Q: The target is 23S rRNA (Cytidine1920-2'-O)/16S rRNA (Cytidine1409-2'-O)-methyltransferase: MAKTRVDQMLVDRGLAESRTRAQALIMAGLVFAGTRKVDKPGQTLAEDVALDVRGRDHPWVSRGGIKLAHGLDHFGWDVTDTVAIDVGSSTGGFTDVLLSRGAARVYAVDSGTNQLAWKLRQDPRVVVHEQTSARILTAAHIPEPVDLIVCDASFIGLAKVLERPMSFATPGARLLALIKPQFEAGRSEVGKGGVVRDPEVRTRVCDAVVAWLSASGWPVSGVVESPITGPEGNVEYLVAAIRD

The starting nanobody, numbered sequentially along its chain, is: EVQLVESGGGVVQPGRSLRLSCAASGFTISKYNMHWVRQAPGKGLEWIGNILRIGLALYNPSLKSLVTISRDDSTNTLYLQMNSLRAEDTAIYYCARAGGFKYYVGNGTDGLAYWGKGTLVTVSS

A: Every structure and every rise or fall in binding here is a computed prediction, unconfirmed by measurement.

Q: The nanobody's Tyr103, in CDR3, lies against the target's Thr203, Cys206, Asp207, Val223 and Tyr237, and hydrogen-bonds to Asp207's side chain and backbone. Real talk, is tyrosine 103 to isoleucine bad news for binding?

A: Yes, predicted binding suffers, so the starting design remains the running best. The variant cannot be placed reliably on the target, but isoleucine lacks the ring and hydroxyl that probably suit this partly polar site.

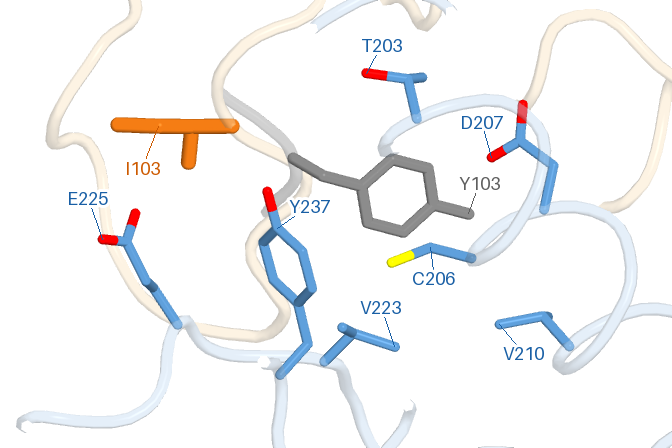
Tyrosine 103 to isoleucine, with the old side chain gray, the new one orange, and target residues including Asp207 and Tyr237 blue. These views use one predicted model apiece and draw its polar contacts as dashes; a bond that most other predictions lack is treated as absent in the text.

Q: Suppose tyrosine 103 to isoleucine comes with leucine 56 to valine, at a CDR2 position that grazes the target's Val210 and Ser214. Is this design expected to bind less well than the running best?

A: Yes, weaker binding is predicted, and neither mutation is kept. Again there is no trustworthy bound structure, and the valine does not appear to compensate for the missing tyrosine.

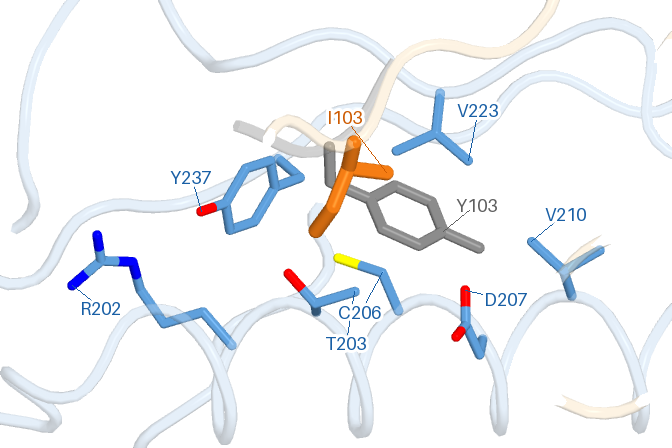
Tyrosine 103 to isoleucine near the target's Thr203, Cys206 and Asp207.

Q: In CDR3, Asn107 hydrogen-bonds to the target's His74. Is asparagine 107 to proline a gain-of-affinity mutation?

A: Yes, predicted affinity improves greatly, making this the running best. Pro107 hydrogen-bonds to His74 through its backbone and rests against the target's Phe75, while the nanobody's Gly106 gains a backbone-to-backbone hydrogen bond with the target's Val223. Proline's rigidity probably shapes the loop for pairing with that strand.

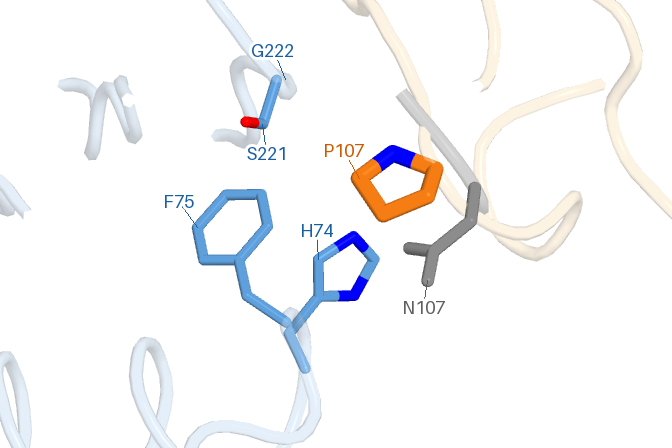
Asparagine 107 to proline beside the target's His74 and Phe75.

Q: The nanobody's Tyr103 still hydrogen-bonds to the target's Asp207, and its neighbor Tyr104 touches the target's Val224. Judge tyrosine 103 to isoleucine with tyrosine 104 to glutamine: does binding drop?

A: Yes, it drops sharply in the prediction, so both tyrosines stay. Ile103 retains the target's Thr203, Cys206 and Tyr237 but loses Asp207 and Val223. Gln104 finds no lasting partner, and the nanobody's Gly106 loses its backbone bond. Removing both rings likely loosens the loop, though their shares cannot be separated.

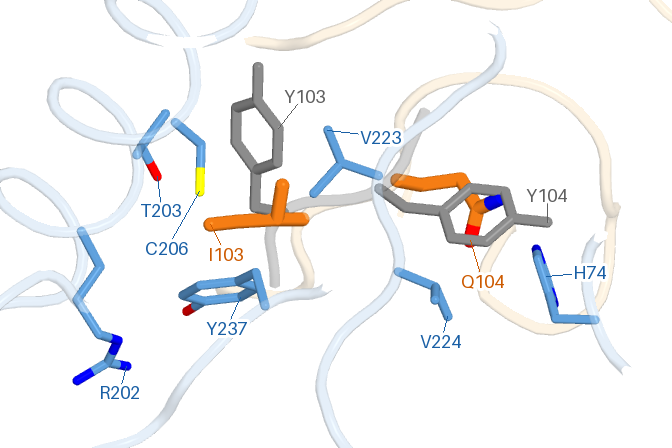
Tyrosine 103 to isoleucine and tyrosine 104 to glutamine, with the target's Cys206, Val224 and Tyr237.

Q: Ile54 in CDR2 leans on the target's Asp207. Could you give me your verdict on isoleucine 54 to glutamate: a help, a hindrance, or neither?

A: A major hindrance to predicted binding, and it is discarded. Glu54 still touches Asp207, putting two negative charges together. Their repulsion probably outweighs a new contact between the nanobody's Leu56 and the target's Ala211.

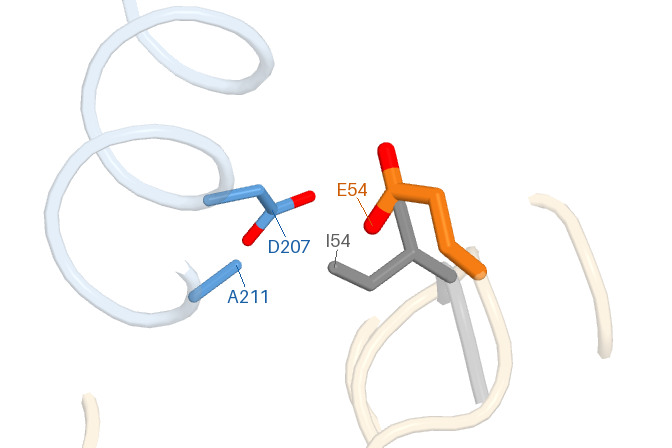
Isoleucine 54 to glutamate beside the target's Asp207 and Ala211.

Q: The nanobody's Pro107 engages the target's His74 and Phe75. Is proline 107 to histidine bad news for binding?

A: Yes, modelled binding suffers badly, so proline stays. Histidine still touches Phe75, but the hydrogen bond to His74 disappears, as does the one from the nanobody's Gly106 to the target's Val223. This suggests that backbone shape matters more here than simply covering Phe75.

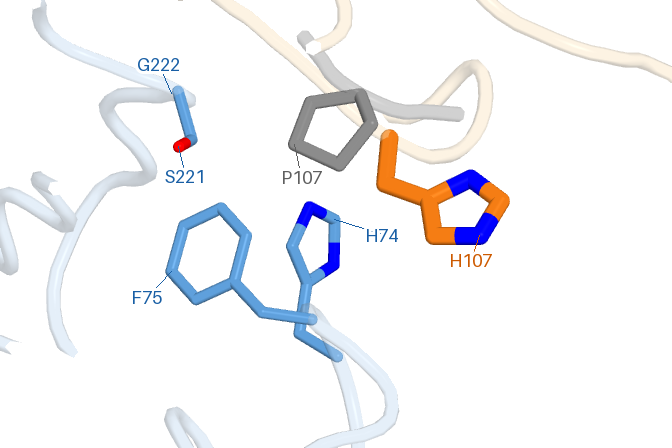
Proline 107 to histidine near the target's His74 and Phe75.

Q: The nanobody's Leu56 skims the target's Val210, Ala211 and Ser214, while Gly106 pairs with the target's Val223 backbone. Is weaker binding expected from leucine 56 to aspartate plus glycine 106 to alanine?

A: Yes, much weaker binding is predicted, and the running best stands. No dependable binding arrangement emerges to explain it. Aspartate adds negative charge near an acidic helix, and alanine restricts the loop's backbone, so either could be responsible.

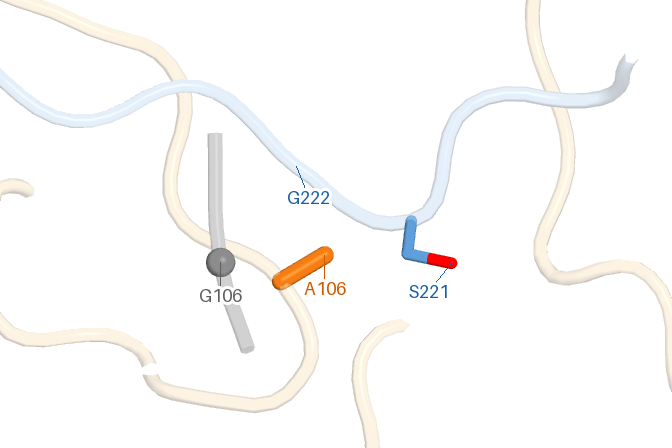
Glycine 106 to alanine near the target's Ser221 and Gly222.

Q: In CDR3, Phe101 contacts the target's Pro199, and Tyr104 the target's Val224. Is phenylalanine 101 to glycine with tyrosine 104 to phenylalanine a gain-of-affinity pair?

A: Yes, computed affinity improves, and both enter the running best. Gly101 makes a backbone hydrogen bond to the target's Arg202, while Phe104 keeps the Val224 contact. Shedding bulk may let the loop settle, but neither mutation can be credited alone.

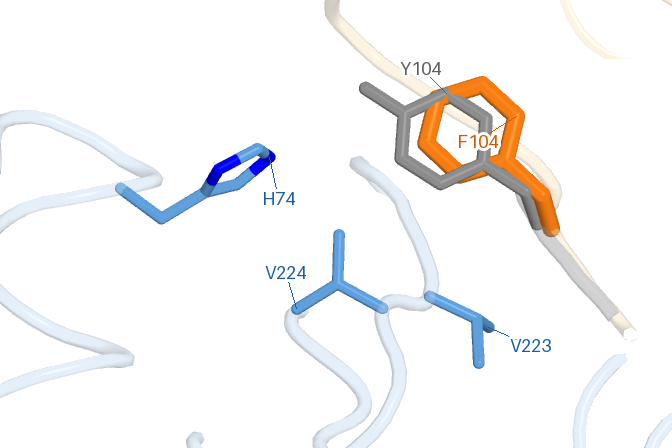
Tyrosine 104 to phenylalanine with the target's His74, Val223 and Val224.

Q: Leu58 in CDR2 now only brushes the target's Val210 and Val220, and Ala98 in CDR3 has no consistent target contact. Judge leucine 58 to isoleucine with alanine 98 to proline: does binding drop?

A: No, it is predicted to climb, and both are carried forward. Ile58 sits against Val220, Pro98 has no lasting contact either, and the nanobody's Gly101 loses its bond to the target's Arg202. A snugger hydrophobic fit, a stiffer base for CDR3, or both could explain the gain.

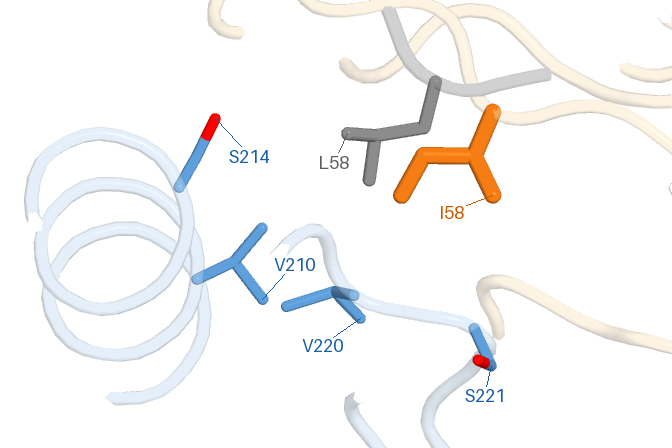
Leucine 58 to isoleucine beside the target's Val210 and Val220.

Q: Val105 in CDR3 fits against the target's Gly222 and Val223 and shares a backbone hydrogen bond with the latter. What is your verdict on valine 105 to tyrosine: help, hindrance, or neither?

A: A large predicted hindrance, so valine stays. The variant's position on the target is uncertain, but a large ring plausibly crowds a spot where compact valine lets the two backbones meet.

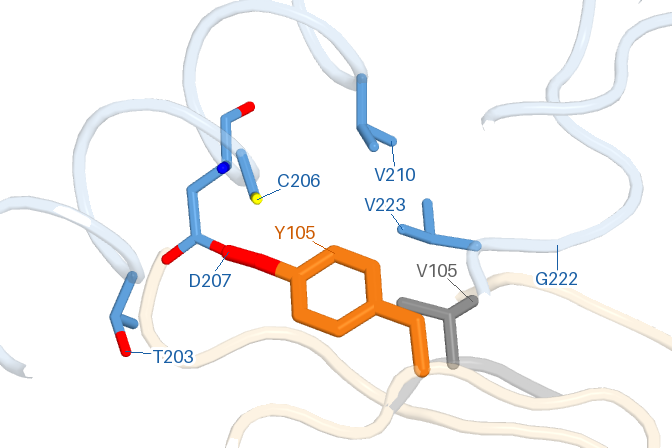
Valine 105 to tyrosine among the target's Val210, Gly222 and Val223.

Q: Arg53 in CDR2 forms salt bridges with the target's Glu200 and Asp207 and touches its Thr203, while the nanobody's Gly106 bonds to the target's Val223. Real talk, is arginine 53 to glutamine with glycine 106 to aspartate bad news?

A: Yes, expected binding suffers heavily, and both are dropped. Gln53 keeps Thr203 and makes a backbone hydrogen bond to Asp207, but the salt bridges vanish. Asp106 trades Val223 for the target's His74. The nanobody's Ile58, Phe104 and Pro107 lose interactions, while its Asn33, Leu52 and Leu56 gain some. Lost charge pairing and a shifted CDR3 may both contribute.

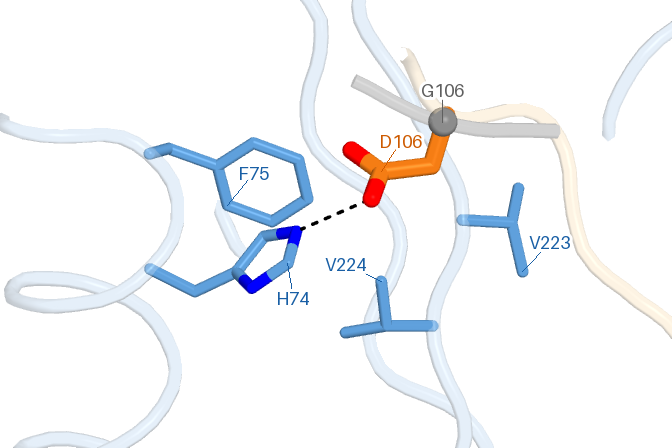
Glycine 106 to aspartate near the target's His74 and Val223.

Q: In CDR3, Gly101 lightly touches the target's Pro199 and Arg202, and Lys102 forms a salt bridge with the target's Glu225. Is the design with glycine 101 to tryptophan and lysine 102 to histidine expected to bind less well?

A: Yes, weaker binding is predicted, leaving the running best unchanged. Trp101 rests on Pro199, but His102 hardly reaches Glu225. Histidine is shorter and mostly uncharged, so the lost salt bridge is a plausible cause, as is the added bulk at 101.

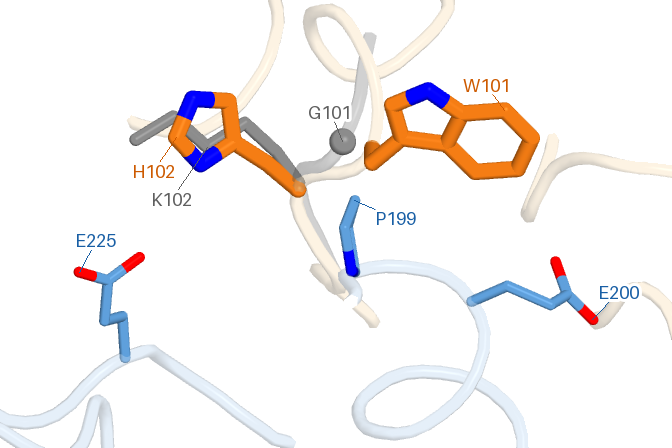
Glycine 101 to tryptophan and lysine 102 to histidine, with the target's Pro199, Glu200 and Glu225.

Q: The nanobody's Gly106 holds the target's Val223 through backbone alone. Is glycine 106 to leucine a gain-of-affinity mutation?

A: No, it greatly reduces predicted affinity, so glycine remains. Leu106 loses that hydrogen bond and contacts the target's Val224, which the nanobody's Phe104 gives up. The added side chain seems to displace the ring and disturb the backbone pairing.

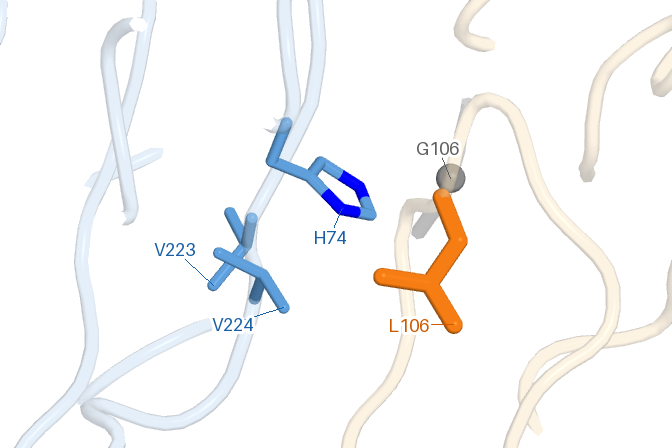
Glycine 106 to leucine beside the target's Val223 and Val224.

Q: The nanobody's Val105 and Gly106 both hydrogen-bond to the target's Val223 backbone. Judge valine 105 to lysine with glycine 106 to tyrosine: does binding drop?

A: Yes, modelled binding drops steeply, and neither is kept. Tyr106 retains the backbone bond and takes over valine's contacts with the target's Gly222 and Val223, while Lys105 moves to the target's Val224. The nanobody's Phe104 loses Val224, and its Ile54 and Tyr103 lose interactions with the target's Asp207, although its Asn33 gains one. The loop appears to slip along the strand.

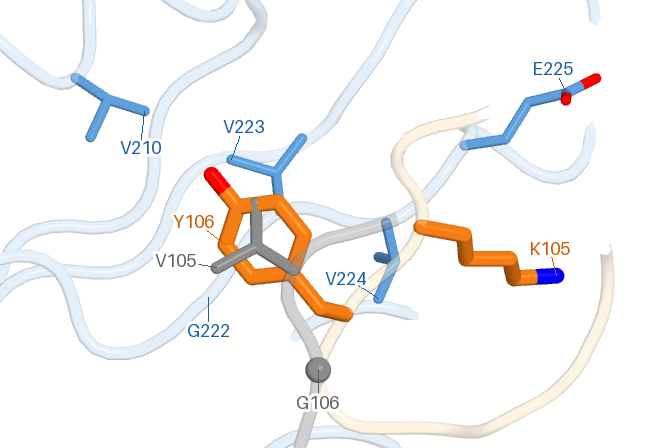
Valine 105 to lysine and glycine 106 to tyrosine along the target's Gly222, Val223 and Val224.

Q: The nanobody's Leu56 grazes the target's Val210 and Ser214, and Phe104 lies on the target's Val224. Could you give me your verdict on leucine 56 to isoleucine with phenylalanine 104 to tyrosine: help, hindrance, or neither?

A: Neither, really. Predicted binding is about the same, so the running best stands. Both positions keep their contacts, suggesting that these conservative swaps are tolerated and that a hydroxyl at 104 matters little.

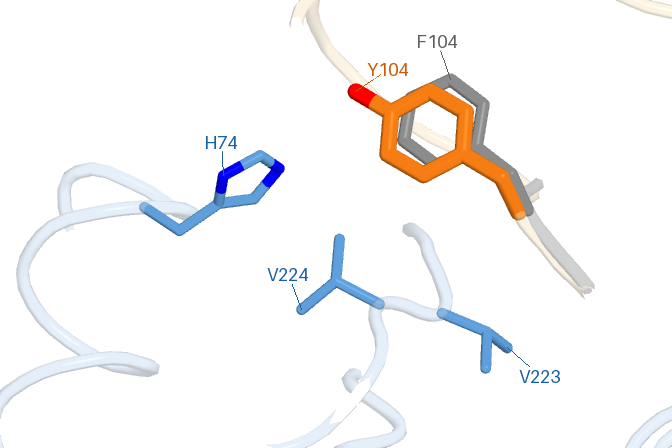
Phenylalanine 104 to tyrosine near the target's His74 and Val224.

Q: The nanobody's Tyr103 nestles among the target's Thr203, Cys206, Val223 and Tyr237 and hydrogen-bonds to Asp207, while the nanobody's Gly106 pairs with Val223. Is tyrosine 103 to isoleucine with glycine 106 to glutamine bad news?

A: Yes, predicted binding suffers severely, and both are rejected. The modelled complex is too uncertain to read contacts from. Isoleucine at 103 is already unfavorable alone in the starting design, and glutamine may add strain to the loop.

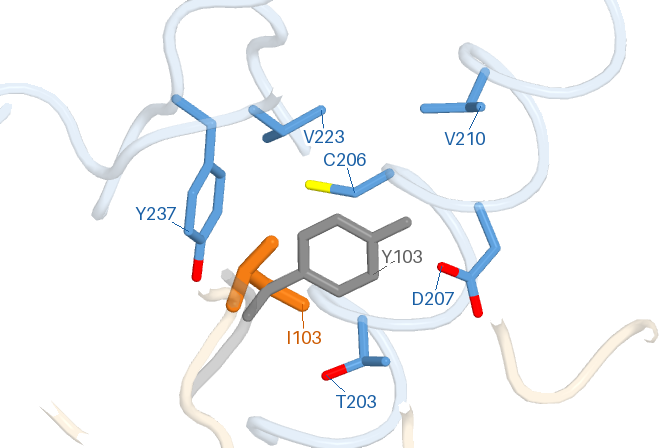
Tyrosine 103 to isoleucine with the target's Asp207, Val223 and Tyr237.

Q: Which design comes out best overall?

A: It combines leucine 58 to isoleucine, alanine 98 to proline, phenylalanine 101 to glycine, tyrosine 104 to phenylalanine and asparagine 107 to proline. It is predicted to bind far better than the start, with a confidently modelled interface. Its sequence is: EVQLVESGGGVVQPGRSLRLSCAASGFTISKYNMHWVRQAPGKGLEWIGNILRIGLAIYNPSLKSLVTISRDDSTNTLYLQMNSLRAEDTAIYYCARPGGGKYFVGPGTDGLAYWGKGTLVTVSS

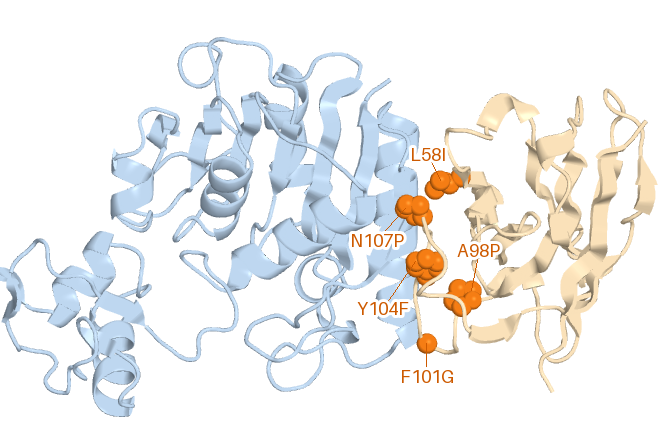
The final complex, with the target pale blue, the nanobody pale orange, and side chains that differ from the start as orange spheres.

Q: What does this target want from a binder?

A: The predictions favor a CDR3 that pairs with the target's backbone at Val223, using compact valine at 105, glycine at 106 and proline at 107, the clearest single gain. They favor tyrosine at 103 to reach the target's Asp207, and accept phenylalanine or tyrosine at 104 against its Val224.

Around that core, the preferred design sets Arg53 against the target's Glu200 and Asp207, and Lys102 against the target's Glu225. Its hydrophobic Leu52, Ile54 and Ile58 meet the target's Val210, Ala211 and Val220. Support for the choices at 53, 58, 98, 101 and 102 comes from paired mutations, and Leu52 is never varied.

The predictions disfavor negative charge at 54, isoleucine at 103, larger side chains at 105 or 106, and giving up the proline at 107.